# Reading a minibinder's interface with a phage tail protein

The surface this binder covers, on a phage tail protein, is a patch of strands bordered by loops, with aromatic, hydrophobic and acidic side chains on display.

Target sequence: MTPASYVRSILVNKISQLPNLSAEHIHAFFVGNDLTNTDPILVITELPDYSQDYGNSRPVSVKKQVQIEFYYPKDYQEDMSAIEQAVKDLLLANDLYCNSDAGHVLTPDTQNIENTLKFIYTKEEI

Starting binder, 79 residues: MSAEEYFFLLLEQVRELAREMKRRGPVTQEDLVRFARRFVRERAETLRREYGIDLPEGSRARHVYTIKFYKEALRIVNQ

Folding the sequences together gives this model.
């Protein structure tokens, strides 16, 4: 399972623990045809490997890095920090650690609110 | 070609056009926003007709696509 699909599966499997989020609005890489006007859209993508651990000159584990982009509706009034904290907490419970939080910014095109979180986790090589 | 494959092709086209923009001189945020809006506008009909992706003007979907292309162009310009 790819890192992005893996992270998506964690969020979707525990969607009831995530306020204001719906599984159909959480995507790995490609948004497709998501026409929601009311719900946050999450897009999960992979970043280059964060680090590799070696044994006997071969990798024995790799630190994978993913990012989650949060695209909020215009004039969104729900507690975005609570949504993002719930995602951080769920991923932490699955040993994914948030190592970057870009903060809430207005997009330059339509002035929608957006944030990006980055996470790392260790994947063991067989 | 799938819709996903076409989307990745569009990202590659964004990269090439952004490299051209960088070679021509300084690129402002306003330049990148204008570029991303135009890029999506020119491809919206193809996305709808050929790939079933409907990006009507003013929609959230169109915004998300525009921002993803904006971000990719920004990344290239800042290399």
């Amino acid at each position: 399972m790819t890192p992005a699909s893996y992270v998506r599966s964690i969020l979707v499997n525990k969607i009831s623990q995530l306020p204001n989020l719906s599984a159909e609005h959480i995507h790995a890489f490609f948004v497709g045809n998501d026409l929601t006007n009311t719900d946050p859209i999450l897009v999960i993508t992979e970043l280059p490997d964060y680090s590799q651990d070696y044994g006997n000159s071969r990798p024995v584990s790799v630190k994978k890095q993913v990012q989650i982009e949060f695209y909020y509706p215009k004039d969104y009034q729900e507690d975005m920090s609570a949504i993002e904290q719930a995602v951080k907490d769920l991923l932490l419970a699955n040993d994914l650690y948030c190592n970057s939080d870009a903060g809430h910014v207005l997009t330059p095109d339509t002035q929608n609110i957006e944030n990006t979180l980055k996470f790392i986790y260790t994947k063991e090589e067989i | 070609m799938s819709a996903e494959e076409y989307f990745f092709l569009l990202l590659e086209q964004v990269r090439e056009l952004a490299r051209e923009m960088k070679r021509r001189g300084p690129v402002t945020q306003e330049d990148l926003v204008r570029f991303a809006r135009r890029f999506v506008r020119e491809r919206a009909e193809t996305l709808r007709r050929e790939y079933g992706i409907d990006l009507p003007e003013g929609s959230r979907a169109r915004h998300v696509y525009t921002i993803k292309f904006y971000k990719e162009a920004l990344r290239i310009v800042n290399q």

The binder's third helix lies across the strands near the target's Tyr71, Glu69 and Glu114. Helix 1 and the loop before helix 3 meet the target loop carrying Phe30 and Asn33, while helix 2 reaches the one carrying Pro108 and Asp109.

All structures and binding effects here are computed predictions, and none is an experimental finding. Each design makes edits to the working design, the best binder so far, and is compared with it.

## The flanking loops and their partners

Q: What do D54P and H63F together do to predicted affinity?

A: They lower it. The binder's loop residue Asp54 makes a backbone hydrogen bond to the target's Asn33, and its His63, in helix 3, hydrogen-bonds to the target's Thr110. Proline restricts the backbone and phenylalanine lacks polar atoms, but the variant cannot be placed reliably, so neither can be singled out.

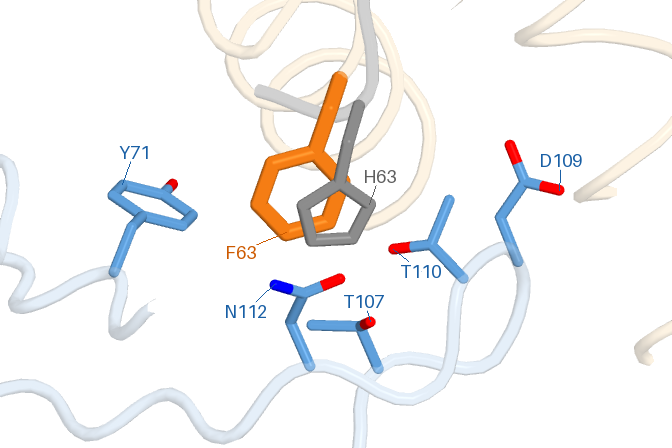
H63F near the target's Thr107, Thr110 and Asn112, with the old side chain gray, the new one orange and target residues blue. Throughout, dashed lines are the polar contacts of just the one model drawn; the text counts only contacts that most of the models share.

Q: Is Y70P predicted to be a gain-of-affinity edit?

A: No, predicted affinity drops sharply, and the binder's position becomes uncertain. Its Tyr70 rests against the target's Pro108. Proline removes that aromatic ring and probably disturbs helix 3.

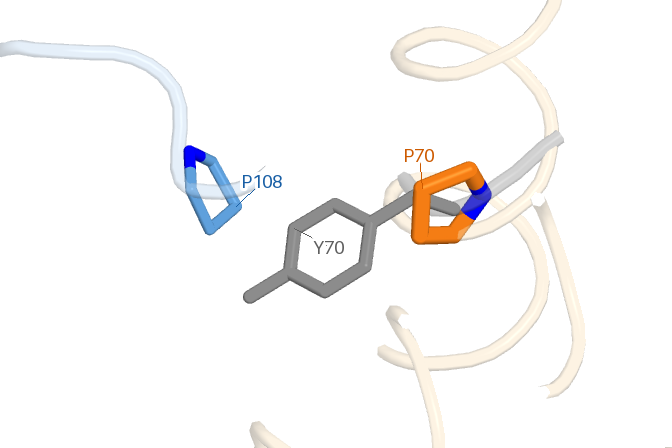
Y70P, laid onto the earlier design's pose, beside the target's Pro108.

Q: Would V33Y with R37M tighten or loosen the modelled grip?

A: Neither, likely. In helix 2, Tyr33 keeps valine's contacts with the target's Pro108 and Asp109 and adds a hydrogen bond to Asp109. Met37 gives up arginine's salt bridge and other contacts with that aspartate. Gain and loss may cancel, and the working design stays.

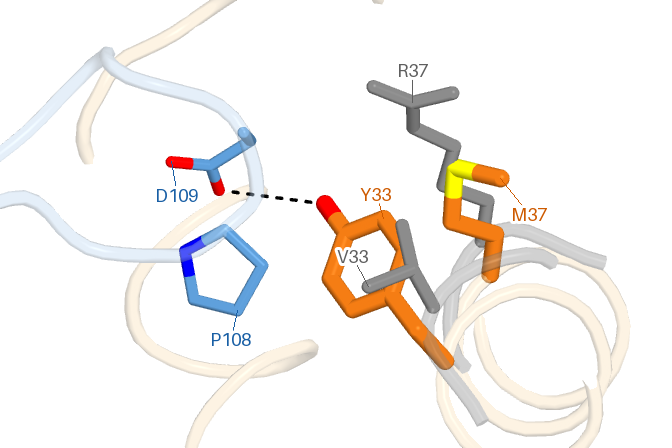
V33Y and R37M beside the target's Pro108 and Asp109.

Q: Characterise the predicted effect of G52K with V64F.

A: Unfavourable: predicted binding suffers, and no dependable pose emerges. Before the edits, the binder's loop residue Gly52 bonds through its backbone to the target's Asn33, and Val64 in helix 3 touches the target's Tyr71. Either larger side chain could be hard to accommodate.

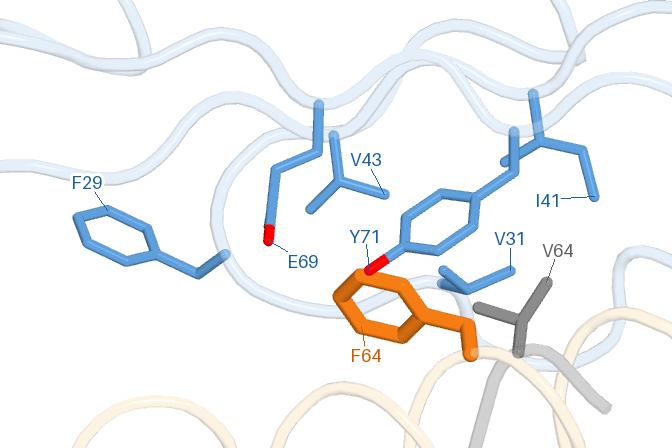
V64F among the target's Val31, Ile41, Val43 and Tyr71.

Q: Is the I53Y, Y70Q variant expected to keep, gain or lose binding?

A: It is likely to lose binding. The binder's Ile53 and Tyr70 lie against the target's Phe30 and Pro108, respectively. Both nonpolar contacts are put at risk, but the new pose is too uncertain to show which matters.

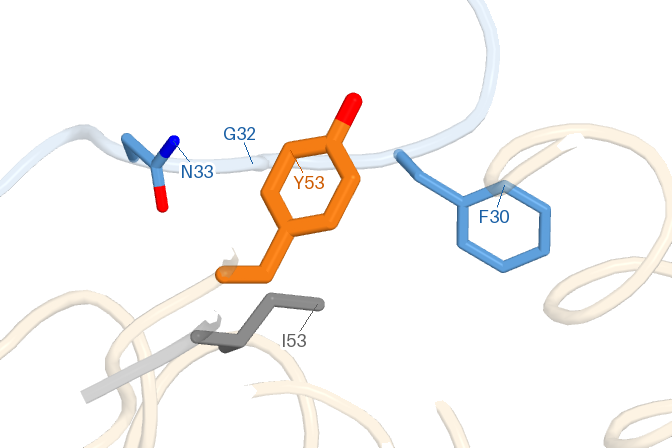
I53Y near the target's Phe30, Gly32 and Asn33.

Q: Tell me what D54V does to predicted affinity.

A: It raises it greatly. Val54 keeps the backbone hydrogen bond to the target's Asn33. Elsewhere, the binder's Glu4, Arg60 and His63 gain contacts with the target's Phe29, Asn37 and Asp109, respectively. Removing a negative charge near a loop that carries the target's Asp34 may help, or valine may settle the binder's own loop. D54V enters the working design.

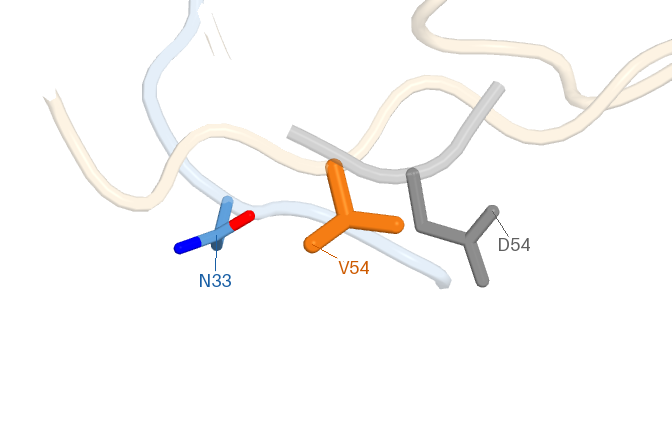
D54V beside the target's Asn33.

## Helix 3 and the central strands

Q: Does Y70I count as a gain-of-affinity edit in the model?

A: No, it greatly reduces predicted affinity. Ile70 still touches the target's Pro108, while the binder's Ile53 loses the target's Gly32. Aromatic rings stack well against proline, which a branched aliphatic side chain may not reproduce.

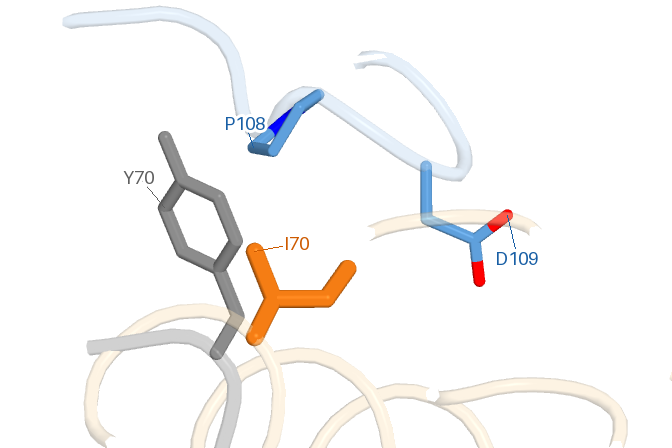
Y70I beside the target's Pro108 and Asp109.

Q: Would A61Y with I67V tighten or loosen the predicted grip?

A: Loosen it considerably, leaving the pose unresolved. The binder's Ala61 only grazes the target's Val31, Asp34 and Ile41, and tyrosine may not fit there. Valine also shortens Ile67, which contacts the target's Tyr71, Thr107 and Pro108. Either could be responsible.

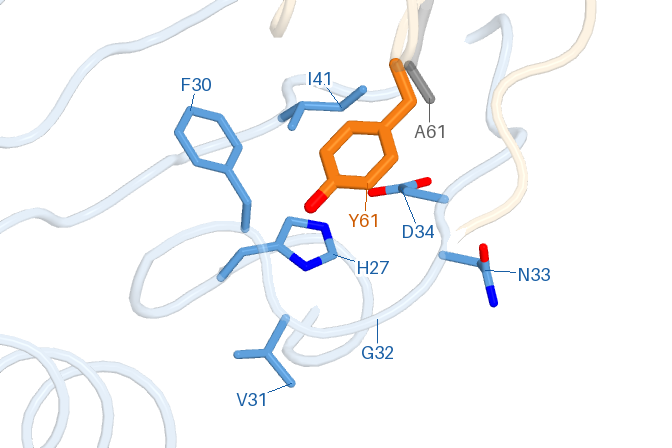
A61Y near the target's Val31, Asp34 and Ile41.

Q: Characterise the effect of Y70L on modelled binding.

A: Strongly unfavourable in the model. Leucine also reaches the target's Pro108, but the binder's Arg37 loses its salt bridge to the target's Asp109, and its His63 loses a hydrogen bond to the target's Thr107. Hydrophobicity alone seems insufficient to replace tyrosine.

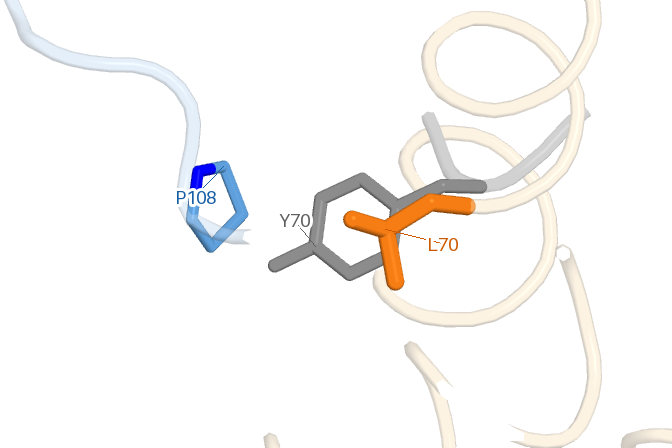
Y70L beside the target's Pro108.

Q: Should the H63D variant be expected to keep, gain or lose binding?

A: It is likely to lose a great deal. Asp63 retains histidine's hydrogen bonds to the target's Thr107 and Thr110, but loses the one to Asp109 and the contact with Asn112. It also brings a negative charge close to Asp109, so repulsion is a plausible cause.

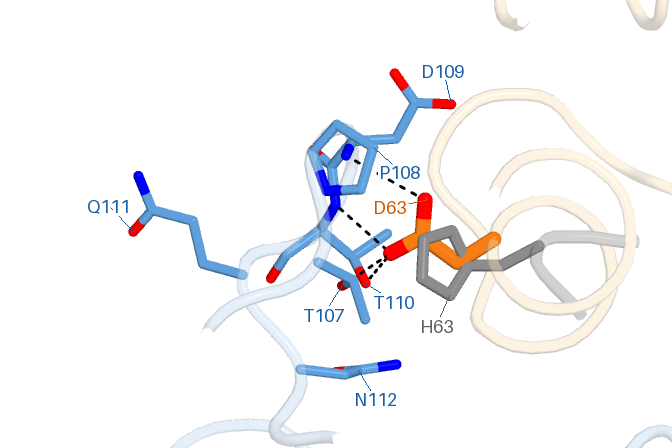
H63D beside the target's Thr107, Asp109, Thr110 and Asn112.

Q: What do F8Y and I67K do to computed affinity?

A: They lower it steeply. In helix 1, Tyr8 keeps phenylalanine's contact with the target's Phe29. Lys67 stays against the target's Tyr71 and forms a salt bridge with Glu114, but leaves Thr107 and Pro108. The bridge may not repay the lost packing, though neither edit is tested alone.

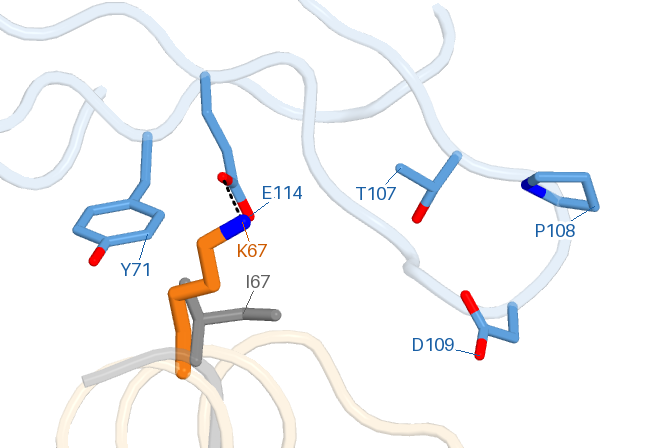
I67K among the target's Tyr71, Thr107, Pro108 and Glu114.

## The connecting loop and the acidic patch

Q: Is G52P expected to be a gain-of-affinity edit?

A: No, predicted affinity falls markedly. The backbone bond to the target's Asn33 survives, but distant contacts go, including the salt bridge from the binder's Arg37 to the target's Asp109. Glycine may permit a loop shape that other residues resist, which would also fit the G52K design.

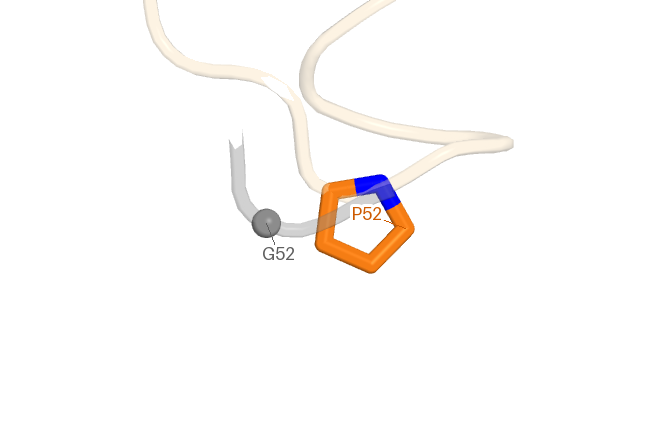
G52P, with no target residue close enough to be drawn.

Q: Would I53H with K68L tighten or loosen the computed grip?

A: Loosen it greatly. His53 keeps isoleucine's contacts with the target's Phe30 and Gly32, though it is more polar. In helix 3, Leu68 still touches the target's Val43 but loses lysine's salt bridge to Glu69. This design alone cannot separate the effects.

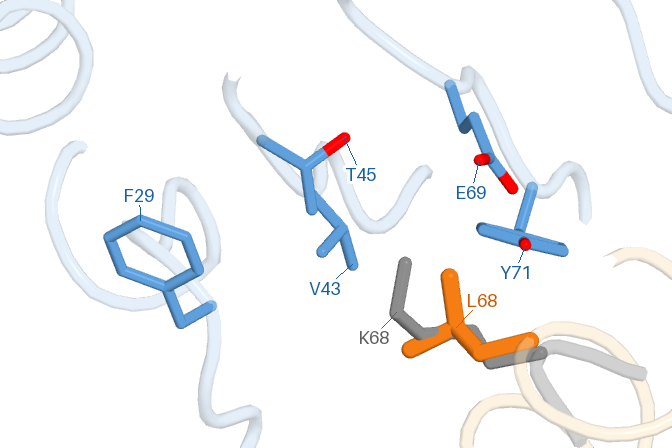
K68L near the target's Val43, Glu69 and Tyr71.

Q: Characterise the predicted effect of K71E.

A: Very unfavourable for predicted binding. The binder's Lys71 forms salt bridges with the target's Glu69 and Glu114. Glutamate puts a like charge beside both, probably turning attraction into repulsion.

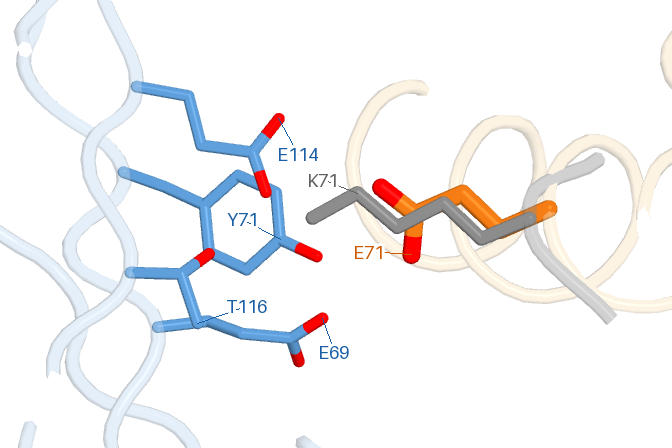
K71E facing the target's Glu69 and Glu114.

Q: Is the F8M, R60H variant expected to keep, gain or lose binding?

A: It is likely to gain binding. Met8 lets go of the target's Phe29 and makes no lasting contact. In helix 3, His60 keeps arginine's hydrogen bonds to the target backbone at Asp39 and Tyr71, loses the one at Thr36, and bonds through its own backbone to Asn37. It adds the target's Pro40 and Tyr72 to existing contacts with Ile41 and Pro73. The compact ring may fit this niche better, but neither edit is isolated. Both enter the working design.

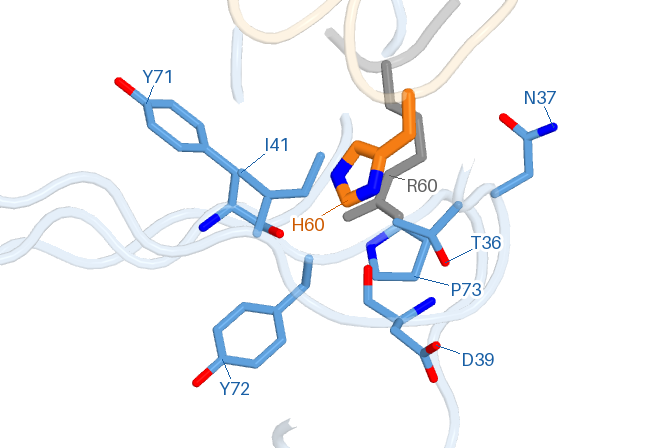
R60H among the target's Asn37, Asp39, Ile41, Tyr71 and Pro73.

## The target-facing side of helix 3

Q: Tell me what M8F and H63R do to predicted affinity.

A: They leave it about unchanged. Phe8 regains the target's Phe29. Arg63 touches the target's Thr110 but gives up histidine's hydrogen bonds to Thr107 and Thr110. The edits may offset each other, or arginine may simply be tolerable near this acidic loop. Neither is kept.

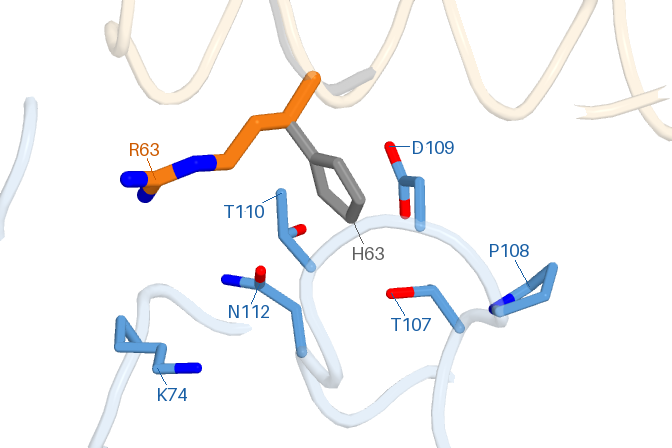
H63R beside the target's Thr107, Asp109 and Thr110.

Q: Is K68L alone a gain-of-affinity edit in the model?

A: No, predicted affinity is essentially unchanged, and the edit is not kept. Leu68 exchanges the target's Val43 and the Glu69 salt bridge for contact with Tyr71. That bridge appears dispensable, which points to I53H in the earlier pair, although the working design has changed since.

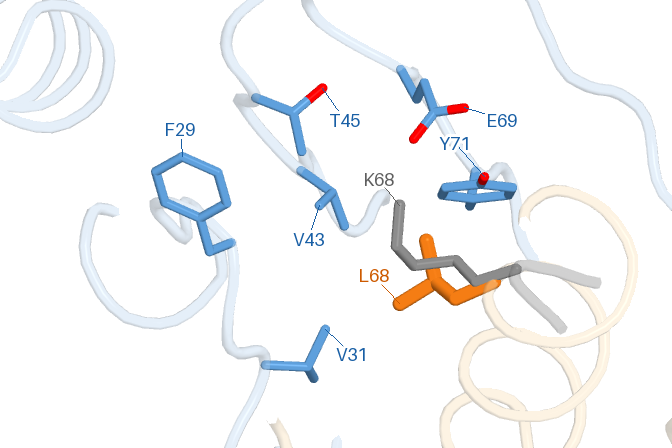
K68L beside the target's Val43, Glu69 and Tyr71.

Q: Would V64F alone tighten or loosen the predicted grip?

A: Loosen it substantially. Phe64 still meets the target's Tyr71 but trades Ile41 for Val31 and Val43. The binder's His60 loses its hold on the target's Asp39 and Pro40, suggesting that the bulky ring unseats the helix.

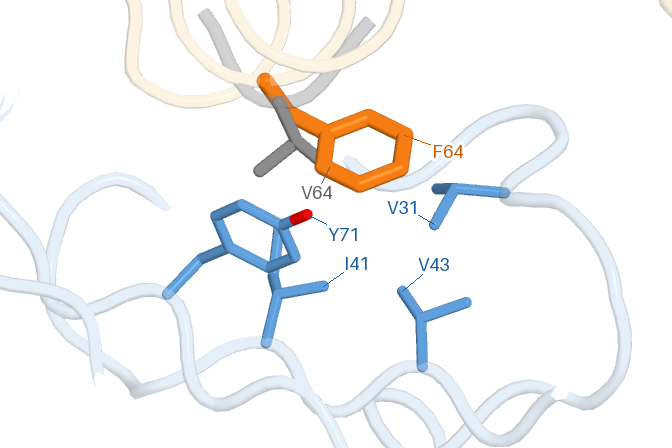
V64F among the target's Val31, Ile41, Val43 and Tyr71.

Q: Characterise the effect of K68Q on computed binding.

A: Neutral: predicted binding is about the same, so the working design stands. Gln68 replaces lysine's contacts with the target's Val43 and Glu69 by a hydrogen bond to the backbone of Phe29. Again, this position seems not to need a charge.

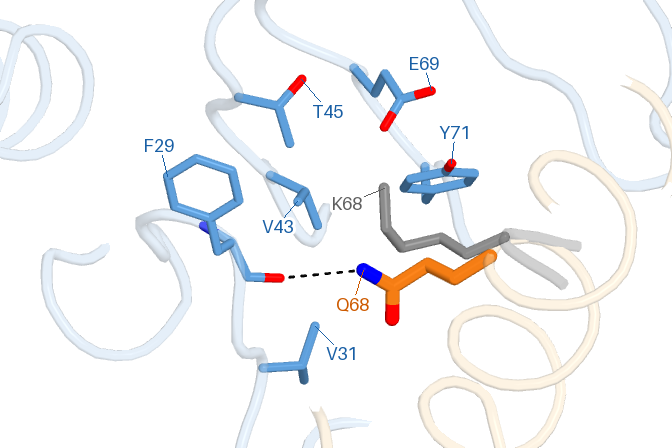
K68Q near the target's Phe29, Val43 and Glu69.

## What the target wants

The best design carries F8M, D54V and R60H. It is predicted to bind far better than the starting binder, with a confidently modelled interface.

Final sequence: MSAEEYFMLLLEQVRELAREMKRRGPVTQEDLVRFARRFVRERAETLRREYGIVLPEGSHARHVYTIKFYKEALRIVNQ

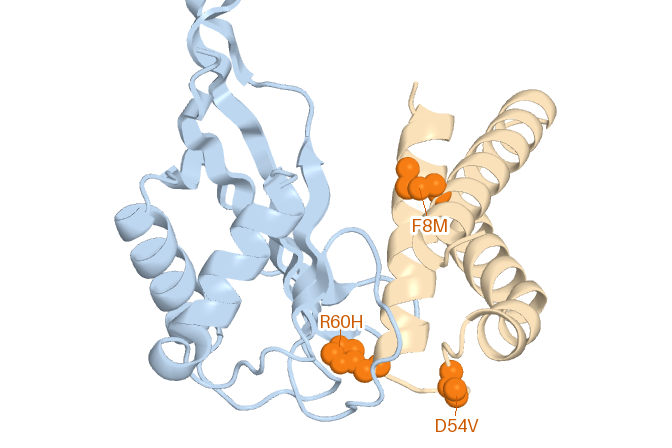
The whole final complex, with the target pale blue, the binder pale orange and the side chains that differ from the start as orange spheres.

The predictions favor an interface carried by helix 3. They support an aromatic Tyr70 against the target's Pro108, a positive Lys71 facing the target's Glu69 and Glu114, and a compact Val64 over the target's Ile41 and Tyr71. Histidine serves at binder positions 60 and 63, where it can both pack and hydrogen-bond. Evidence for His60, a small Ala61 and a hydrophobic Ile67 comes only from paired edits. Position 68 accepts lysine, leucine or glutamine.

In the binder's loop, the predictions favor glycine at 52, valine over aspartate at 54 and, less certainly, isoleucine at 53. Helices 1 and 2 supply flanking contacts with the target's Phe30, Pro108 and Asp109. The model argues against negative charge at binder positions 63 and 71, a bulky ring at 64, proline at 52 or 70, and aliphatic substitutes for Tyr70.